The target was the sporulation protein YabP from Eubacteriales.

Target sequence: MPQDKLNQMISHHLILQNREKLSVSGVEDVENFDDREIVIVTSHGKLTVTGSGLHMGRLSLDEGELAIEGIVDTLEYSADHDRRGFLSRLFG

Starting minibinder: QSSDSGEITVVVRHNGYIFTLIWERDGSEVEFRRLSASGPATKADEAQAYILALRYIRRNLRRGEPLTYLEVEQ

Here is the predicted structure of the unmutated complex.
């Protein structure tokens, strides 16, 4: 059912509380992190989180939901959507 | 007693070191607890070991099935 596959596309949202706790849904992968930057591949693009004291917390694998703790300074999406599909084919 | 909760140990060989990462699992949720390294690895090496461990947990975690130990291929 082609429409069922389209209707099952993973949604993505961010919930940021007090700039100290960020919940990210639709997480497909984590490409890089340290205490100042976390790079997350989401269902709706690559998200770069910057800040200080950043730490990854609980991850729900069923929902692809990742908790990030620390002080969040910026949230930025990359425009390079085609690169993700290309790499997935090479490595998949 | 619960097959889908408890501790997961992941051993990662990366950049000449052996990392042991301890994770807690509750059903489909996991949370990293601690990492130890076989030597004076950098923070970047520790981050890479964490990422590799997480990817393997995601690939191997099955609902209702135990997962207590993984070795990550280099």
């Amino acid at each position: 059912m082609p429409q069922d596959k389209l209707n099952q596309m993973i949604s993505h949202h961010l919930i940021l509380q007090n700039r100290e706790k960020l919940s990210v849904s639709g997480v497909e992968d984590v490409e890089n992190f340290d205490d100042r930057e976390i790079v997350i591949v989401t269902s709706h693009g690559k998200l770069t989180v910057t800040g200080s004291g950043l730490h990854m917390g609980r991850l729900s694998l069923d929902e692809g939901e990742l908790a990030i703790e620390g002080i969040v300074d910026t949230l930025e999406y990359s425009a390079d959507h085609d690169r993700r599909g290309f790499l997935s084919r090479l490595f998949g | 007693q619960s097959s889908d909760s408890g501790e997961i140990t992941v051993v990662v060989r990366h950049n000449g070191y052996i990392f042991t990462l301890i994770w807690e699992r509750d059903g489909s949720e996991v949370e990293f607890r601690r990492l130890s390294a076989s030597g004076p690895a950098t923070k970047a090496d520790e981050a890479q070991a964490y990422i590799l461990a997480l990817r393997y947990i995601r690939r191997n975690l099955r609902r209702g099935e135990p997962l207590t130990y993984l070795e990550v291929e280099q």

Every structure and every verdict on binding here came from computation, not measurement.

The first variant swapped the binder's valine 30 to threonine, tyrosine 50 to phenylalanine and arginine 55 to tyrosine, and was predicted to impair binding. Strand position 30 lost its backbone hydrogen bond with target Leu59, and helix position 55 its salt bridge with target Asp29. The binder shifted, with Phe50 leaving target Phe33 and Tyr55 meeting target Leu87 and Phe91. The starting sequence remained the working design.

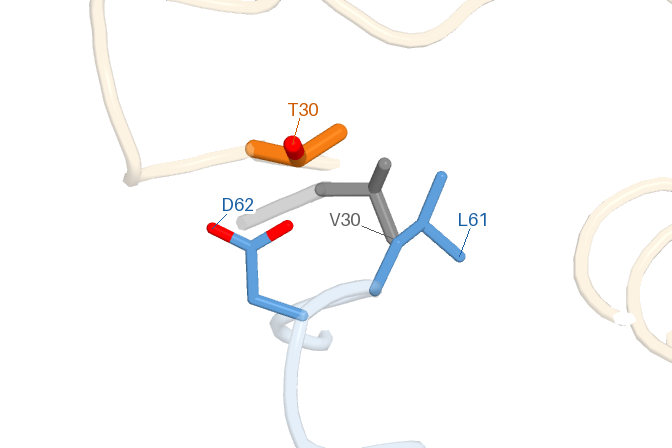
Valine 30 (gray) to threonine (orange) near target Leu61 and Asp62 (blue), with the old binder overlaid on the new pose. Throughout, dashed lines are the polar contacts of just the one model drawn; some don't hold up in repeat predictions, and the text doesn't count them.

Swapping glutamate 29 to threonine and isoleucine 57 to leucine was computed to be strongly unfavorable. On the binder's strand, Thr29 still touched target Arg58 but gave up the salt bridge to it and the contact with target Ser60. Either side chain at 57 merely grazed target Leu61, so the losses at 29 were the likelier cause.

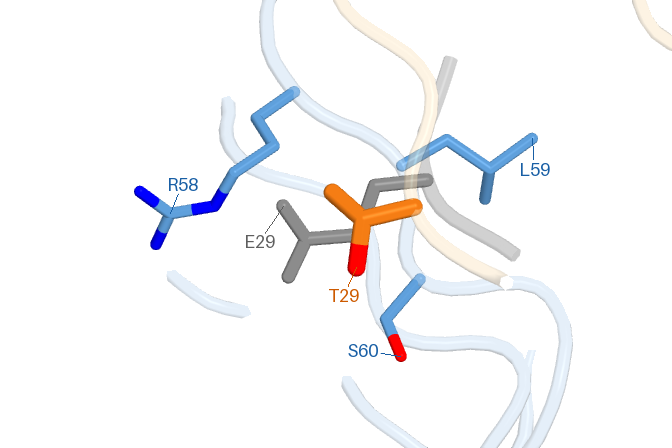
Glutamate 29 to threonine beside target Arg58, Leu59 and Ser60.

Glutamate 29 to proline with alanine 47 to phenylalanine was predicted to impair binding severely. No reliable pose emerged. Proline may have distorted the strand facing target Arg58 and Ser60, while a large ring may have crowded target Phe33, against which the small helix residue Ala47 had rested.

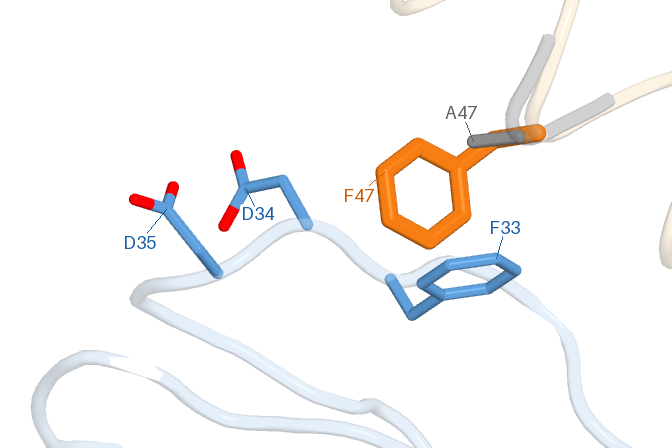
Alanine 47 to phenylalanine, overlaid on the earlier pose, near target Phe33, Asp34 and Asp35.

Changing serine 28 to proline and isoleucine 57 to valine was computed to be highly unfavorable. The binder could not be placed with confidence. Its loop residue Ser28 had hydrogen-bonded to target Asp62 and, backbone to backbone, to target Leu61. Proline has neither a hydroxyl nor a backbone NH, and plausibly disrupted that arrangement.

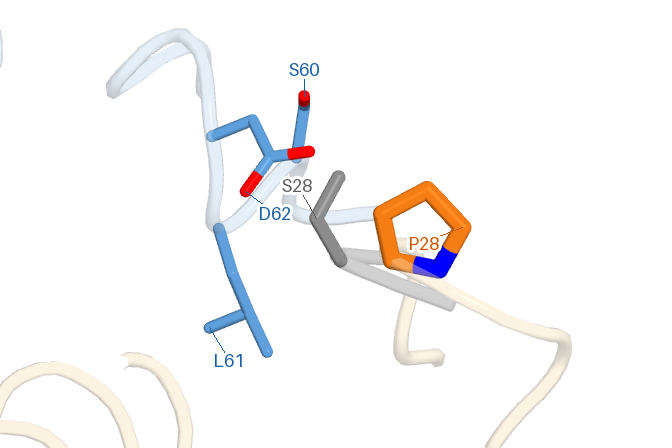
Serine 28 to proline beside target Ser60, Leu61 and Asp62.

With alanine 47 swapped to isoleucine and arginine 63 to lysine, predicted binding was greatly impaired. Ile47 still met target Phe33, whereas Lys63 did not keep arginine's salt bridge with target Asp62. Either branched bulk at 47 or the lost charge pair could have contributed.

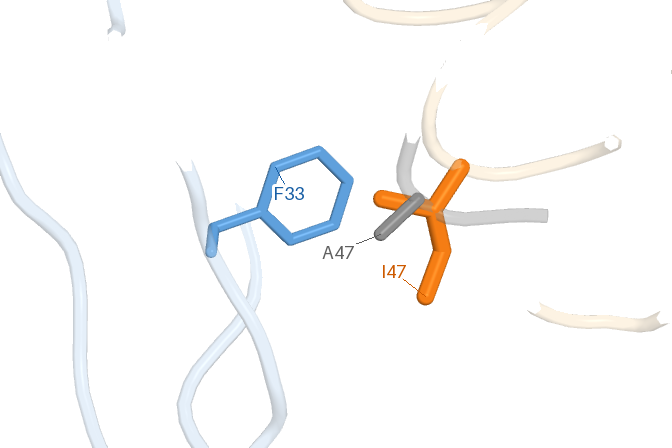
Alanine 47 to isoleucine against target Phe33.

Glutamate 29 to threonine, isoleucine 57 to leucine and leucine 61 to phenylalanine were together predicted to improve binding. The binder's Leu61 had touched only target Leu61, but Phe61 reached target Asp62 as well. The other two swaps had fared badly as a pair, so the gain could be traced to phenylalanine in this background. Its broad ring apparently outweighed the loss of salt bridges from binder positions 29 and 63. This variant became the working design.

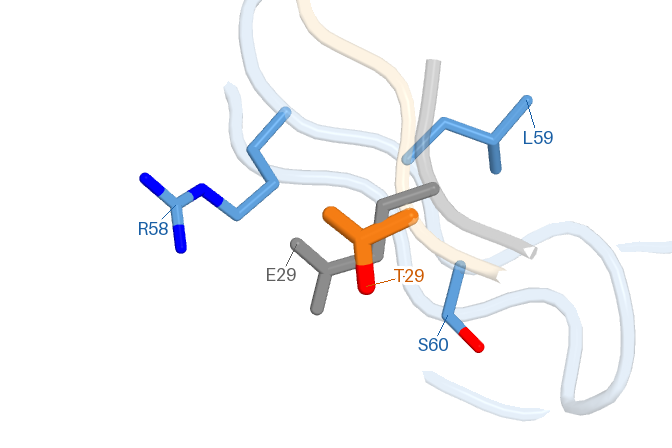
Glutamate 29 to threonine, with target Arg58, Leu59 and Ser60.

The next variant took glutamate 31 to alanine, alanine 47 to leucine and arginine 55 to glutamine, and was computed to be very unfavorable. It yielded no dependable pose. The swaps removed the charged partners of target Arg58 and Asp29 and added bulk beside target Phe33, any of which might have been costly.

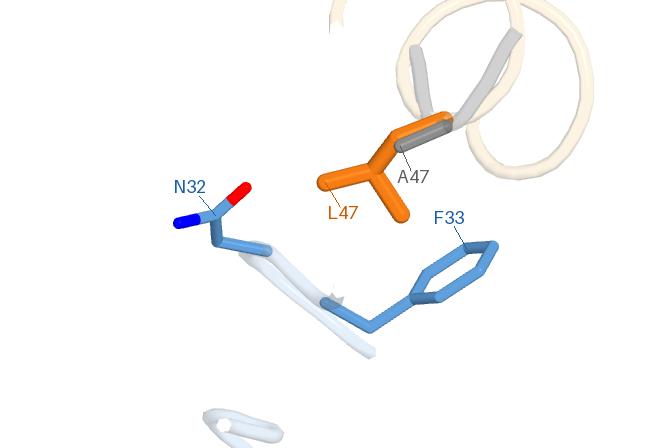
Alanine 47 to leucine, superimposed on the earlier pose, near target Asn32 and Phe33.

Alanine 47 to tyrosine plus arginine 58 to leucine was predicted to impair binding sharply. Tyr47 extended beyond target Phe33 to Asp34 and Asp35. The binder's Leu58 lay against target Leu59 but could not replace arginine's hydrogen bonds to the backbone of target Val27 and Glu28. The added contact seemed a poor trade for those bonds.

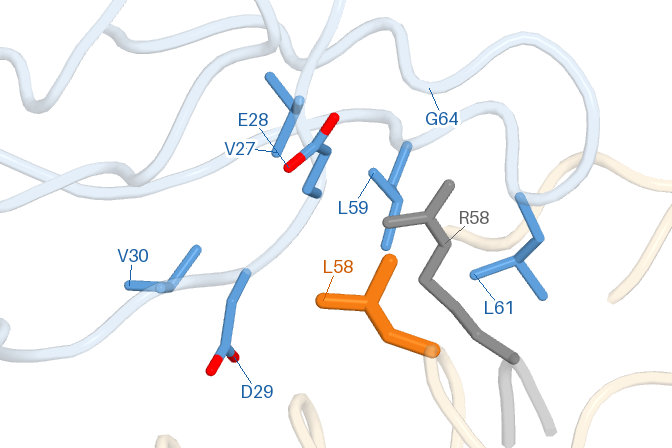
Arginine 58 to leucine among target residues including Val27, Glu28, Leu59 and Leu61.

For threonine 29 to glutamate, valine 30 to serine and arginine 55 to valine, the computed effect was strongly unfavorable. The pose was too uncertain to read. Serine probably offered less than valine to the hydrophobic target residues Leu59 and Leu61, and Val55 had no charge to pair with target Asp29.

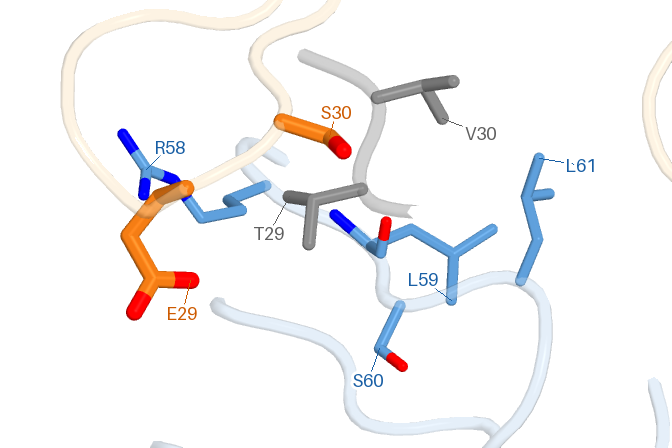
Valine 30 to serine and threonine 29 to glutamate, overlaid on the earlier pose, along target Arg58 to Leu61.

Swapping serine 28 to glutamate and tyrosine 50 to histidine was computed to be favorable. Glu28 kept the backbone bond with target Leu61, though it put a negative charge near target Asp62, and His50 kept tyrosine's contacts with target Phe33 and Met56. Elsewhere, binder Arg58 gained a hydrogen bond to the backbone of target Leu61, and binder Leu54 traded target Leu59 for Met56. These contacts did not clearly explain the gain or single out either swap. Both entered the working design.

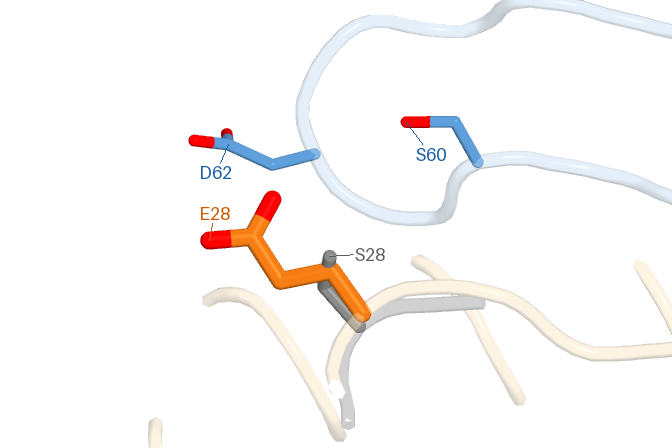
Serine 28 to glutamate near target Ser60 and Asp62.

A variant carrying aspartate 26 to glutamate, alanine 47 to serine and glutamate 73 to threonine was predicted to impair binding. Binder positions 26 and 73 had no lasting contact with the target before or after. Ser47 stayed against target Phe33 and added a hydrogen bond to its backbone, so the contacts left the decline unexplained.

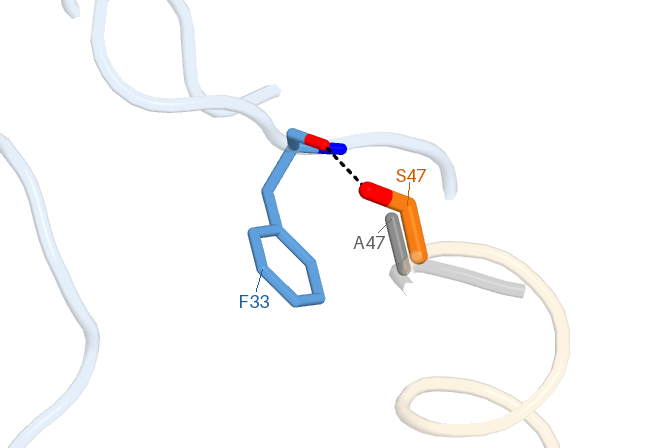
Alanine 47 to serine beside target Phe33.

Glutamate 31 to asparagine, arginine 55 to leucine and phenylalanine 61 to leucine greatly impaired predicted binding. No trustworthy pose was found. Leu55 could supply neither the salt bridge to target Asp29 nor the hydrogen bond to the backbone of target Val30, and removing the helpful ring at binder position 61 probably added to the cost.

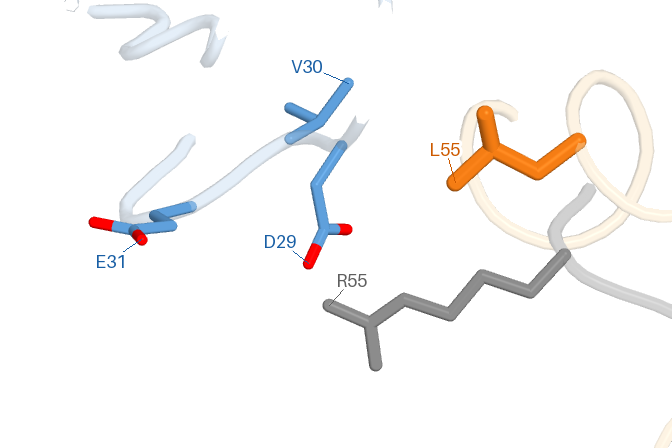
Arginine 55 to leucine near target Asp29, Val30 and Glu31.

Pairing lysine 43 to glutamate with alanine 47 to serine was computed to be unfavorable. Neither residue at 43 engaged the target steadily, and Ser47 again bonded to the backbone of target Phe33. The repeated decline suggested that the bond did not repay the cost of taking a hydroxyl out of water, although serine was never tried alone.

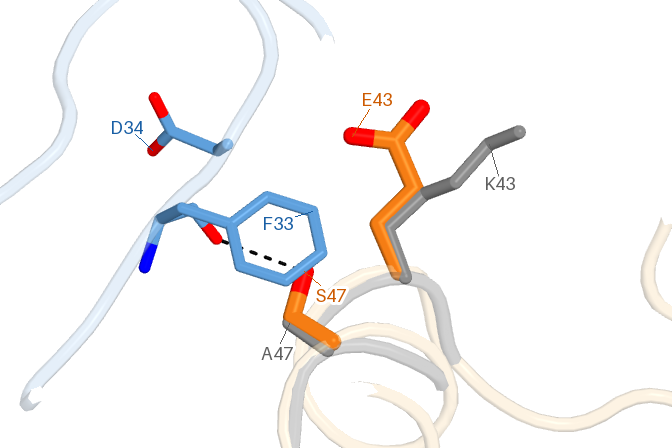
Alanine 47 to serine and lysine 43 to glutamate, with target Phe33 and Asp34.

When glutamate 28 went to aspartate, arginine 55 to tyrosine and leucine 57 to isoleucine, binding was predicted to be much impaired. Asp28 retained the backbone bond with target Leu61, and Ile57 settled against that same residue. Tyr55, however, held no steady contact, making the lost links to target Asp29 and Val30 a likely cause. Binder Arg58 also lost its bond to target Leu61.

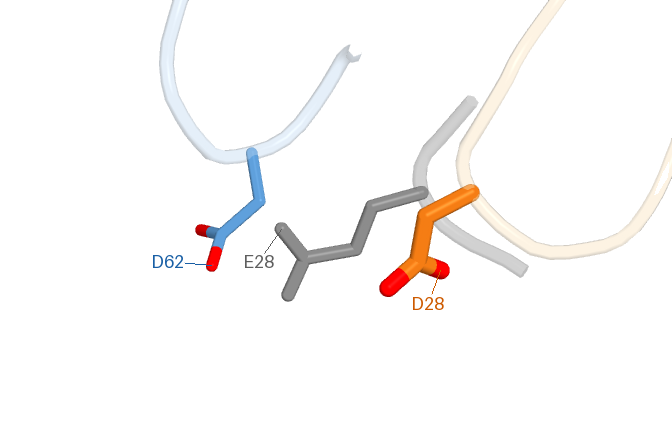
Glutamate 28 to aspartate near target Asp62.

Three helix swaps, alanine 47 to phenylalanine, isoleucine 51 to valine and leucine 54 to aspartate, were computed to be highly unfavorable. The binder's placement was unresolved. The original residues had covered a largely hydrophobic patch including target Val30, Phe33 and Met56. Enlarging one, shortening another and charging the third plausibly spoiled the fit.

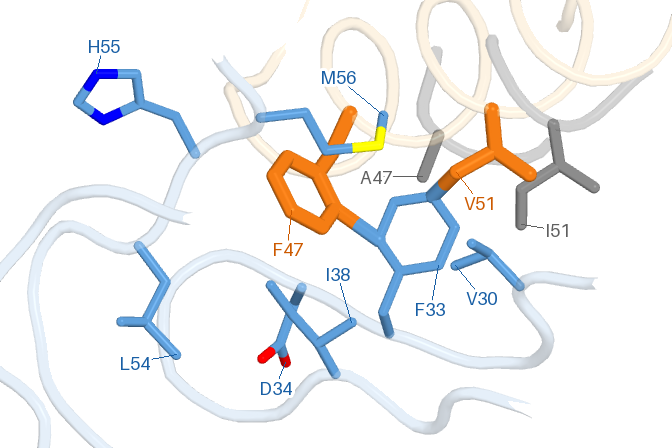
Alanine 47 to phenylalanine and isoleucine 51 to valine, overlaid on the earlier pose, near target residues including Val30, Phe33 and Met56.

Valine 30 to threonine with arginine 55 to asparagine was predicted to impair binding markedly. Thr30 kept the backbone bond with target Leu59. Asn55 still hydrogen-bonded to target Asp29 and Val30 but formed no salt bridge, hinting that charge mattered there. Binder Glu28 and Arg58 also lost their bonds to the backbone of target Leu61, so the cause remained uncertain.

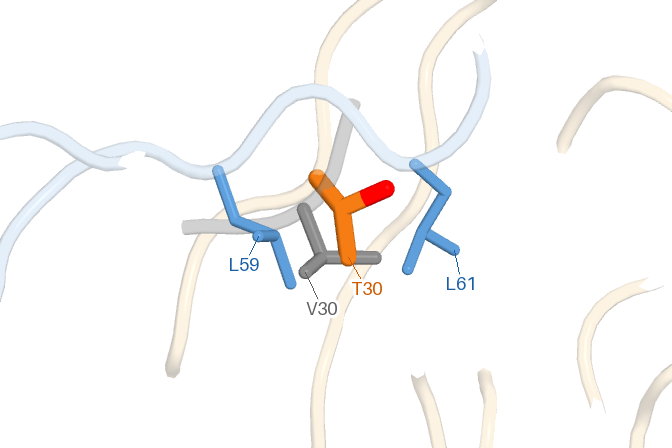
Valine 30 to threonine beside target Leu59 and Leu61.

Shortening both glutamate 28 and glutamate 31 to aspartate was computed to be unfavorable. Asp31 still touched target Arg58, while Asp28 now lay directly against the similarly charged target Asp62. Repulsion there, or the loss of binder Arg58's bond to target Leu61, may have outweighed a restored salt bridge between binder Arg63 and target Asp62.

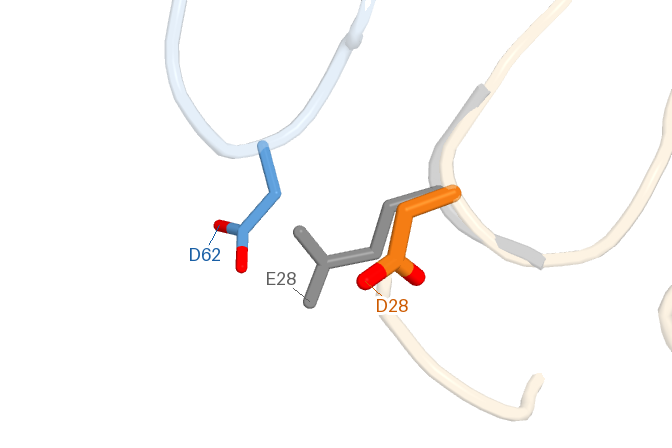
Glutamate 28 to aspartate, with target Asp62.

The best design overall combined serine 28 to glutamate, glutamate 29 to threonine, tyrosine 50 to histidine, isoleucine 57 to leucine and leucine 61 to phenylalanine. It had a confidently modelled interface and was predicted to bind far better than the start.

Final sequence: QSSDSGEITVVVRHNGYIFTLIWERDGETVEFRRLSASGPATKADEAQAHILALRYLRRNFRRGEPLTYLEVEQ

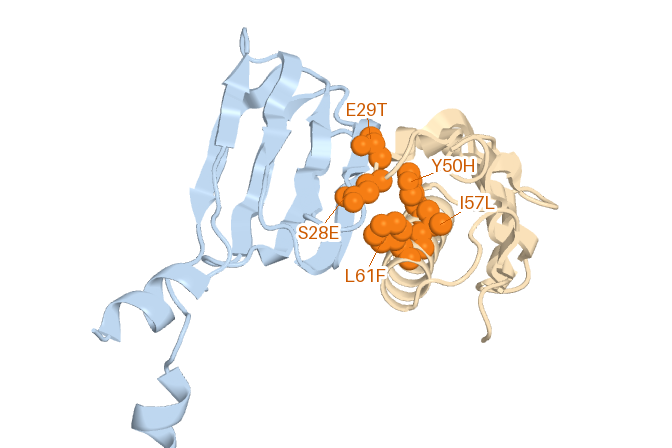
The final complex, with the target pale blue, the binder pale orange and side chains that differ from the start as orange spheres.

The predictions favored a binder whose positions 28 and 30 paired through the backbone with target Leu61 and Leu59, with valine at 30 and with glutamate at 31 beside target Arg58. Along the helix, they favored a small Ala47, a ring at 50 and hydrophobic Ile51 and Leu54 over target Val30, Phe33 and Met56. Binder Arg55 supplied a positive partner for target Asp29, and binder Arg58 donated hydrogen bonds to the target backbone. The clearest single preference was phenylalanine at 61, against target Leu61 and Asp62.

Because swaps came in groups, the features to avoid were less certain. The predictions disfavored variants with proline at binder position 28 or 29, a polar side chain at 30, anything larger than alanine at 47, a negative charge at 54, or a replacement for arginine at 55 or 58.